# Changing a nanobody against a Sel1 repeat protein

A tyrosine stood on one of the target's helices, its aromatic ring among small alanine and serine side chains, with charged residues farther out. The target was a Sel1 repeat family protein from *Polychytrium aggregatum*, or possibly one domain of it, and the binder was a 113-residue nanobody. All structures and binding effects described here were predicted by computer, and none was measured.

Target sequence: MAQFHLAECYRNGLGVDQDHAKAVELYRSLADRGIPQAQVALGRCYESGEGVEQDYNTTIEWYSKAADQGSED

Starting nanobody: DVQLQASGGGSVQAGGSLRLSCVASQNISNFPVLGWYRQVPGSQRERVALIFVAPPLLAGSVEGRFTISRDNAKNSIYLQMNNLKPEDSAVYYCRAVSDEPYWGQGTQVTVSS

The two are predicted to dock like this:
């Protein structure tokens, strides 16, 4: 999860200049690959408008994808 | 380490009602999503209902018949199932997502025609 930790660094300005938009970009890459932690993190970004414009519909889409993980057993 | 305990399943005739309950081992008020999934043997778990801070999302096949609700004081969510049909027969699983997703143990619902 090195890329997820990098996204957290950009979100918090740890070791890099804080860049919420860059954090979102990294979360989106992980979320597209099905990483549930990133799908939740991206959903929270859209819920709060951090690094993206607030969008509750997009929030629900990402939260739903995270919730659907592992339903194929 | 979130534990979810689902209950309230059972056998009922078509057209009947059941209420499922799910109790979480910790505070759920900040969980982004909670919900219910169901599974028949040999199939994938399918989404039945999700509840967020905003309005709930119901599967089309249960819309108008099922209602999901949450009681944060009791760390619980509920699924009210009305006008049950034989195709609703399945094992129902409580679902919670915090930083990671968690499943509860299933509760069997059997609807006889």
């Amino acid at each position: 999860m090195a890329q997820f930790h990098l996204a957290e660094c950009y979100r918090n300005g740890l070791g890099v200049d804080q860049d919420h938009a860059k954090a979102v970009e990294l979360y989106r890459s992980l979320a597209d690959r099905g990483i549930p932690q990133a799908q939740v993190a991206l959903g929270r970004c859209y819920e709060s408008g951090e690094g993206v414009e607030q969008d509750y519909n997009t929030t629900i889409e990402w939260y739903s994808k995270a919730a659907d993980q592992g339903s194929e057993d | 380490d979130v534990q979810l305990q689902a209950s309230g399943g059972g056998s009922v005739q078509a057209g009947g009602s059941l209420r499922l309950s799910c109790v979480a081992s910790q505070n759920i008020s900040n969980f982004p999503v909670l919900g219910w999934y169901r599974q028949v043997p040999g199939s994938q778990r399918e989404r039945v209902a999700l509840i967020f801070v905003a309005p709930p999302l119901l599967a089309g096949s249960v819309e108008g018949r099922f209602t999901i609700s949450r009681d944060n004081a009791k760390n619980s969510i509920y699924l009210q199932m009305n006008n049950l049909k034989p195709e609703d027969s399945a094992v129902y699983y409580c679902r919670a997502v915090s930083d990671e997703p968690y499943w509860g143990q299933g509760t069997q619902v059997t609807v006889s025609s």

Residues were numbered sequentially along each chain, without an antibody numbering scheme. Each mutant carried one change and was compared with the incumbent, the best design up to that point.

## V97→I

The binder's V97, in CDR3, lay against target A66 and A67. With isoleucine there, the mutant tied with the incumbent on predicted affinity and was not kept. The extra carbon reached target V40 while both alanine contacts remained, but a salt bridge between binder D99 and target R44 disappeared. Gain and loss may have cancelled.

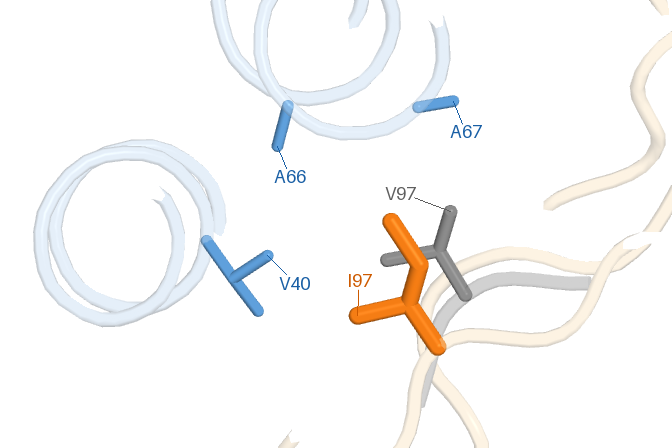
V97→I beside target V40, A66 and A67, with the old side chain gray, the new one orange and target residues blue. Dashes in these pictures mark polar contacts in a single prediction; the discussion ignores those that don't recur across predictions.

## V97→L

The same valine, resting on the target's two alanines, next became leucine. This change was predicted to leave the nanobody a poorer binder, and no reliable pose emerged. Valine and isoleucine branch at the β-carbon, next to the backbone, whereas leucine branches one carbon farther out. The site probably preferred the β-branched shape.

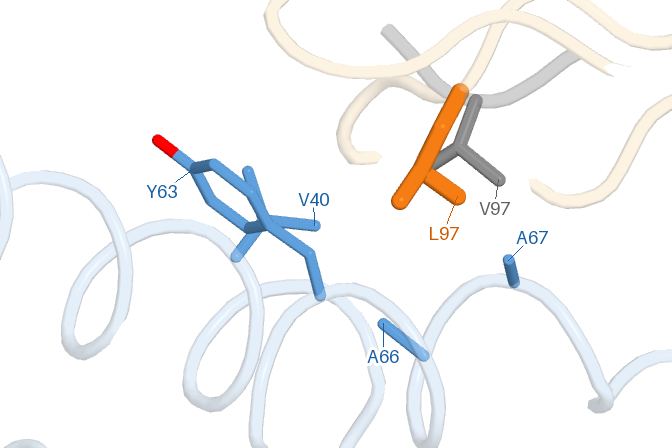
V97→L near target V40, Y63, A66 and A67.

## F52→D

In CDR2, binder F52 covered target I60 and Y63. With aspartate in its place, the complex was expected to be less stable. The mutant could not be placed with confidence, but a likely cause was the exchange of a broad hydrophobic ring for a short, charged group that is costly to bury against nonpolar surface.

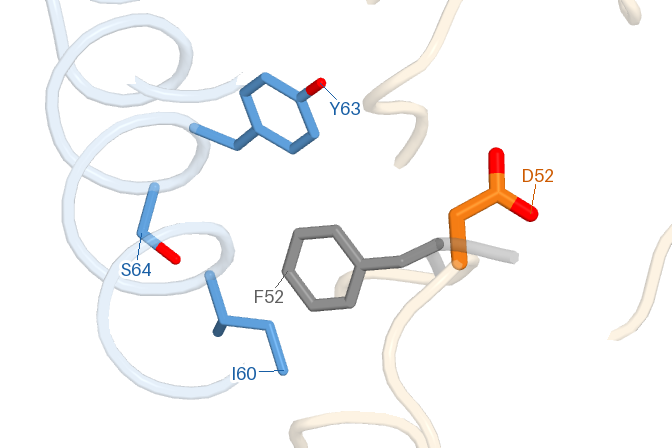
F52→D laid onto the incumbent's pose, with target I60, Y63 and S64.

## A54→L

Binder A54, also in CDR2, had no lasting contact with the target. Compared with the incumbent, the leucine mutant showed essentially no change in predicted affinity. Leucine reached the ring of target Y56, while the bridge from binder D99 to target R44 was lost. The added contact brought no net benefit, and the starting design stayed.

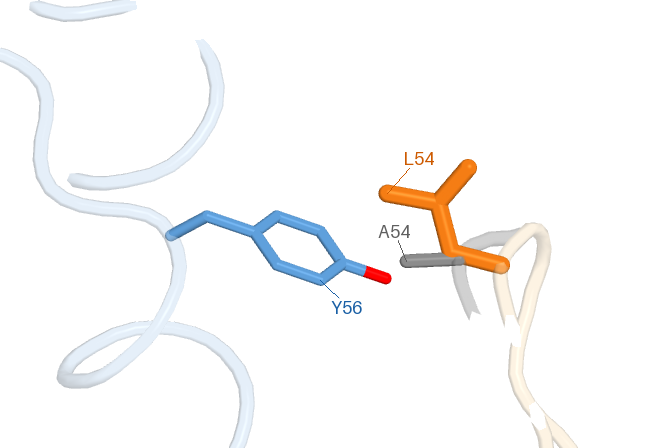
A54→L beside target Y56.

## V53→R

Binder V53, in CDR2, only grazed target E47. Replacing it with arginine was a predicted winner for binding the target. R53 formed a salt bridge with E47, which plausibly explained the gain: valine offers a carboxylate nothing, whereas arginine brings reach and an opposite charge. This mutant became the incumbent, and R53 was carried forward.

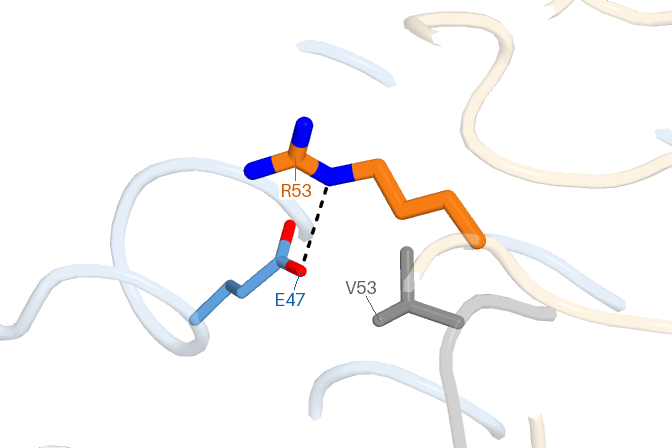
V53→R beside target E47.

## L50→P

Binder L50, at the start of CDR2, rested on target S64 in the new incumbent. With proline substituted, the target was predicted to be held far more weakly, and the complex had no dependable pose. Proline removes leucine's reach and a backbone NH, so either lost packing or a disturbed strand could have been responsible.

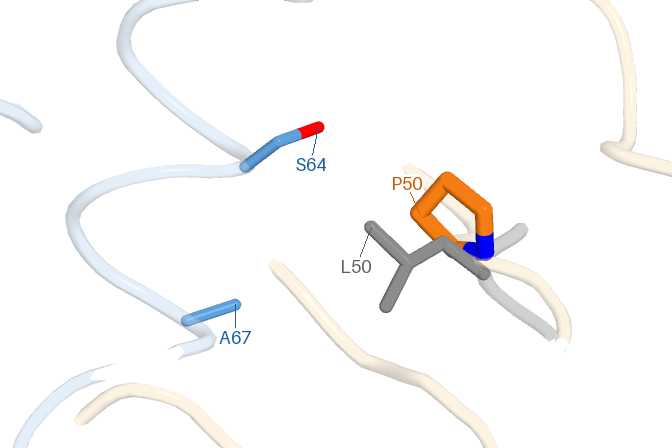
L50→P near target S64 and A67.

## V33→M

In CDR1, binder V33 touched target Y63 and A67. The methionine mutant lost to the incumbent on predicted affinity. Its position on the target was uncertain, so no new contacts could be assigned. A long, flexible side chain may have fitted poorly where a compact, branched one had sat.

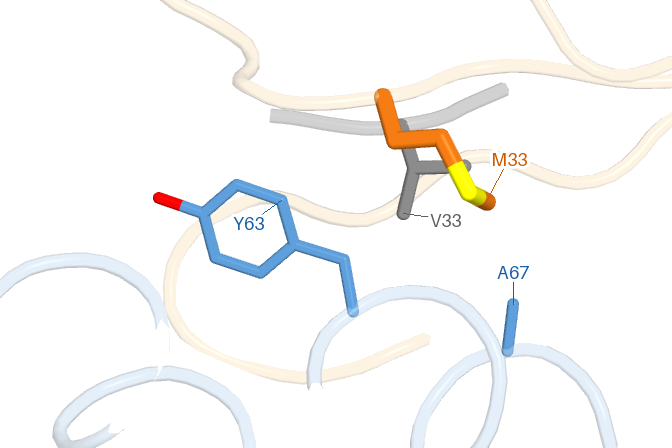
V33→M near target Y63 and A67.

## P32→L

The neighboring CDR1 residue, P32, also leaned on target Y63. Leucine here was predicted to make the nanobody a poorer binder, and it yielded no trustworthy pose. Proline stacks well on aromatic rings and restrains its own loop. Leucine, although hydrophobic, may have given up both advantages.

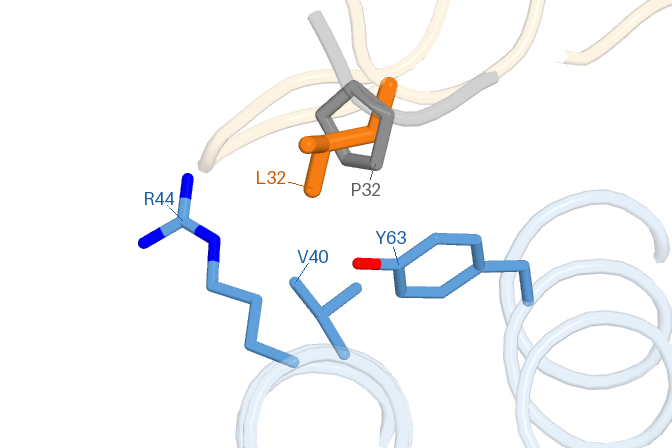
P32→L near target V40, R44 and Y63.

## L50→A

Binder L50, still against target S64, was next trimmed to alanine. The modelled complex was much less stable than the incumbent's and lacked a credible pose. Alanine is easily accommodated in most backbones, so proline's peculiar geometry was unlikely to be the whole explanation at this position. Both substitutions removed leucine's nonpolar bulk.

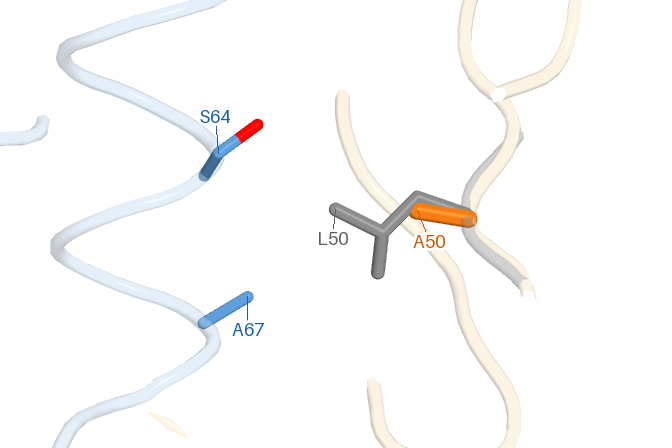
L50→A laid onto the incumbent's pose, with target S64 and A67.

## R95→T

At the base of CDR3, binder R95 hydrogen-bonded to the backbone of target A67 and Q69. Relative to the incumbent, the threonine mutant showed a loss of predicted affinity. T95 made no persistent target contact, presumably being too short to reach those backbone groups.

Other contacts shifted too. Binder W103 gained packing and a hydrogen bond to the backbone of target G70, but binder V33, Q44 and D99 lost their respective contacts with target A67, E72 and R44. The arginine may have helped seat the whole nanobody.

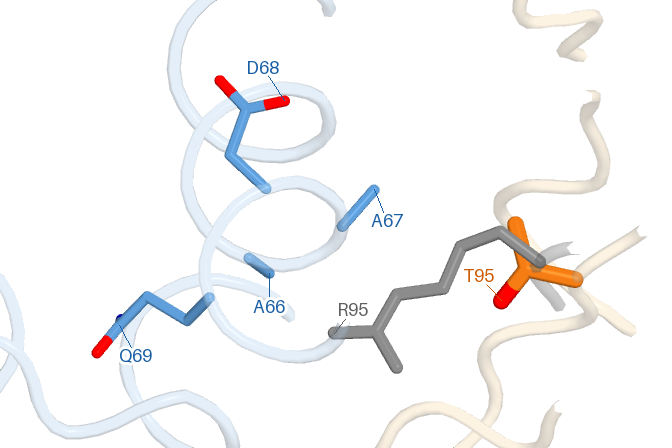
R95→T near target A66, A67, D68 and Q69.

## E100→R

Binder E100, in CDR3, lay against target Q37. Reversing its charge with arginine was predicted to be neutral for binding, and the incumbent stayed. R100 merely brushed Q37, and binder D99 lost its bridge to target R44. Since glutamine is uncharged, the sign of the charge facing it may have mattered little.

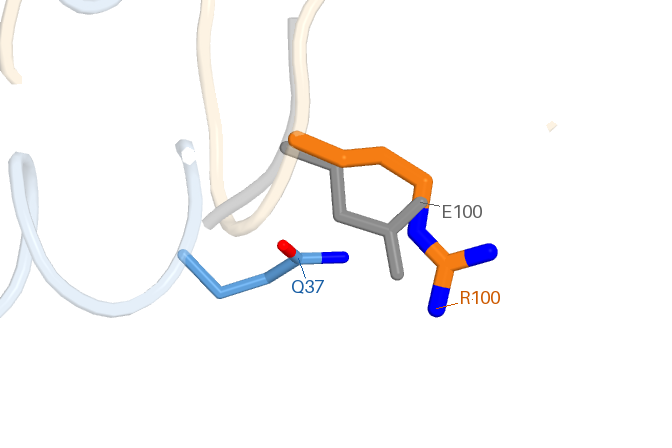
E100→R beside target Q37.

## E100→H

The same glutamate, next to target Q37, was then replaced by histidine. The target was expected to be held about as tightly as before, so glutamate was retained. H100 had no consistent target contact, and binder P101 came away from target P36. Both mutants at position 100 suggested that this edge of the interface contributed little.

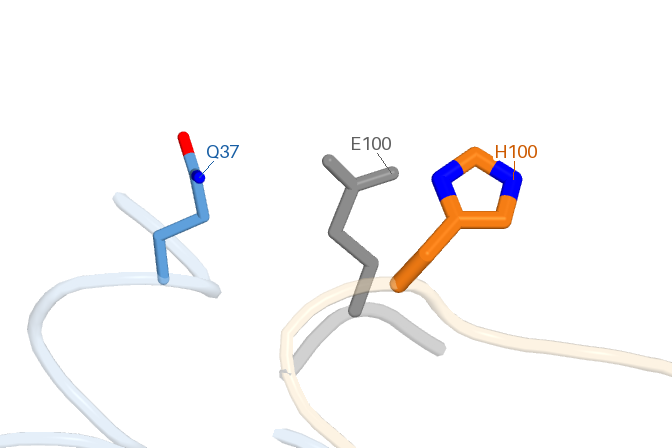
E100→H near target Q37.

## L50→E

Binder L50, the partner of target S64, was also changed to glutamate. This mutant lost heavily to the incumbent on predicted affinity and could not be positioned reliably. Glutamate restored length but added a negative charge near target D68, where it may have been repelled. What proline, alanine and glutamate all lacked was a large hydrophobic side chain, the simplest explanation for all three results.

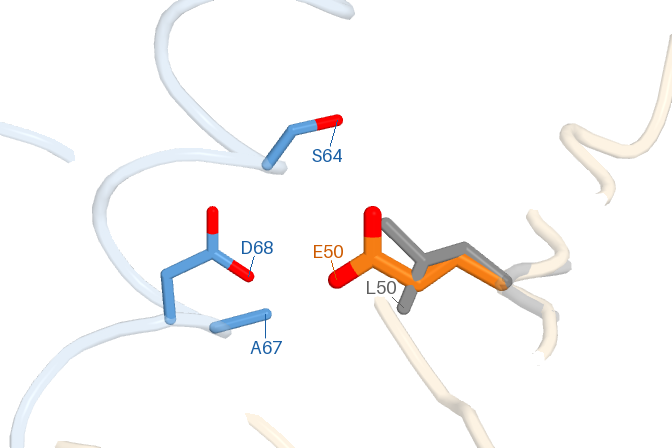
L50→E laid onto the incumbent's pose, with target S64, A67 and D68.

## V33→I

Binder V33, which touched target Y63 and A67, next became isoleucine. The change was predicted to leave binding about the same and was not adopted. I33 kept Y63 but not A67, and in CDR3, binder D99, E100 and P101 parted from target R44, Q37 and P36. Set beside methionine, isoleucine suggested that extra size was tolerable here if β-branching was preserved.

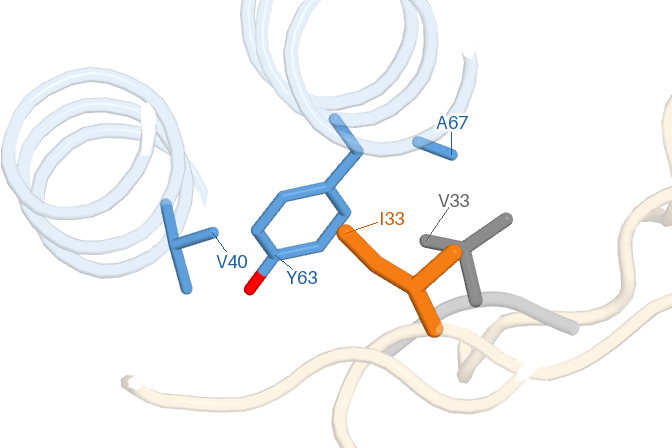
V33→I near target V40, Y63 and A67.

## P55→G

Binder P55, in CDR2, made no regular contact with the target. With glycine in its place, the complex was predicted to be more stable. G55 made no regular contact either, and binder V33 lost its hold on target A67, so the contacts did not explain the gain. A more flexible backbone may have let CDR2 settle more comfortably. The mutant, carrying R53 and G55, became the incumbent.

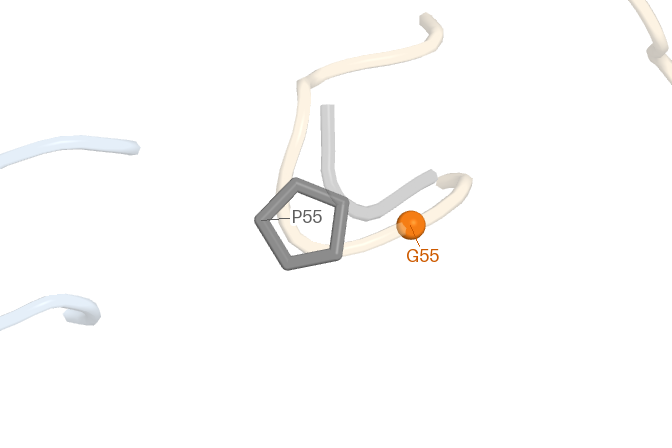
P55→G, with the previous binder laid onto the new pose and no target residue near enough to draw.

## A54→R

Binder A54, now between R53 and G55, still lacked a stable target contact. Compared with the incumbent, the arginine mutant showed a gain in predicted affinity and was kept. R54 lay against target Y56 and also made a backbone hydrogen bond to it.

Leucine had reached the same tyrosine without benefit, so the hydrogen bond, or arginine's affinity for aromatic rings, may have made the difference. However, leucine had been tested before V53→R and P55→G, and the altered loop could also have contributed.

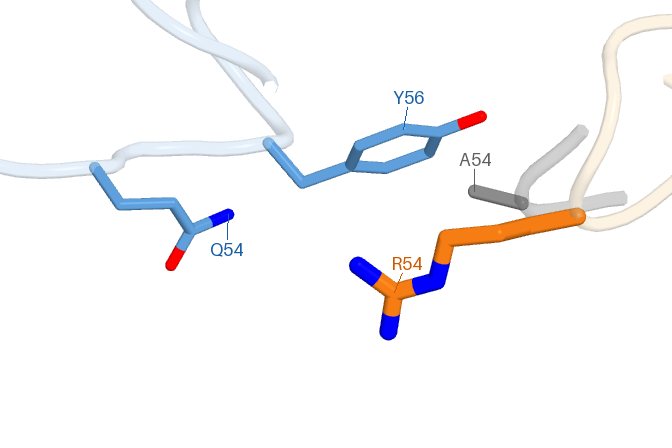
A54→R near target Q54 and Y56.

## The resulting design

The best design overall combined V53→R, A54→R and P55→G, three adjacent changes in CDR2. It was predicted to bind far better than the starting nanobody, although confidence in its modelled interface was only moderate.

Final nanobody: DVQLQASGGGSVQAGGSLRLSCVASQNISNFPVLGWYRQVPGSQRERVALIFRRGPLLAGSVEGRFTISRDNAKNSIYLQMNNLKPEDSAVYYCRAVSDEPYWGQGTQVTVSS

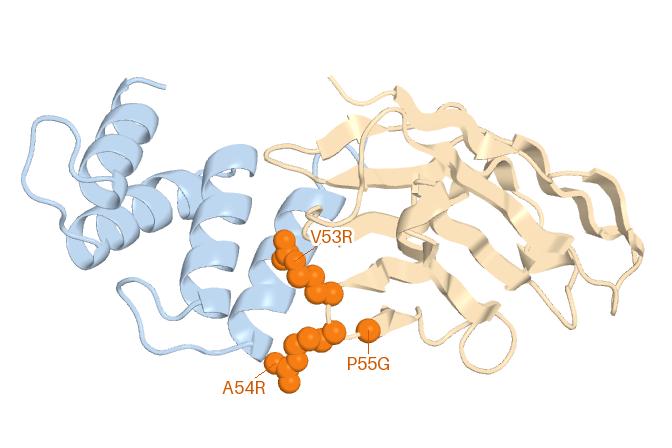
The whole final complex, with the target pale blue, the binder pale orange and the side chains that differ from the start as orange spheres.

## What the predictions favored

Over the target helix bearing I60, Y63, S64, A66 and A67, the predictions favored well-fitted nonpolar side chains. On the binder, these were proline at 32, an aromatic ring at 52, β-branched residues at 33 and 97, and above all leucine at 50. They disfavored shrinking L50, placing acids at 50 or 52, and substituting leucine at 32 or 97 or methionine at 33.

Around that patch, the predictions favored arginines: binder R95 to reach the backbone of target A67 and Q69, R53 to pair with target E47, and R54 to meet target Y56. Glycine was preferred to proline at binder position 55, for uncertain reasons.

The binder's framework also took part, with Y37 on target A67 and D68, R47 bridging to D68, R45 on S71 and Q44 on E72, but these positions were never varied. Binder position 100 tolerated both replacements, and the bridge from binder D99 to target R44, absent from the final interface, appeared dispensable. Overall, the predictions favored preserving the hydrophobic center and R95 while extending CDR2's contacts to target E47 and Y56.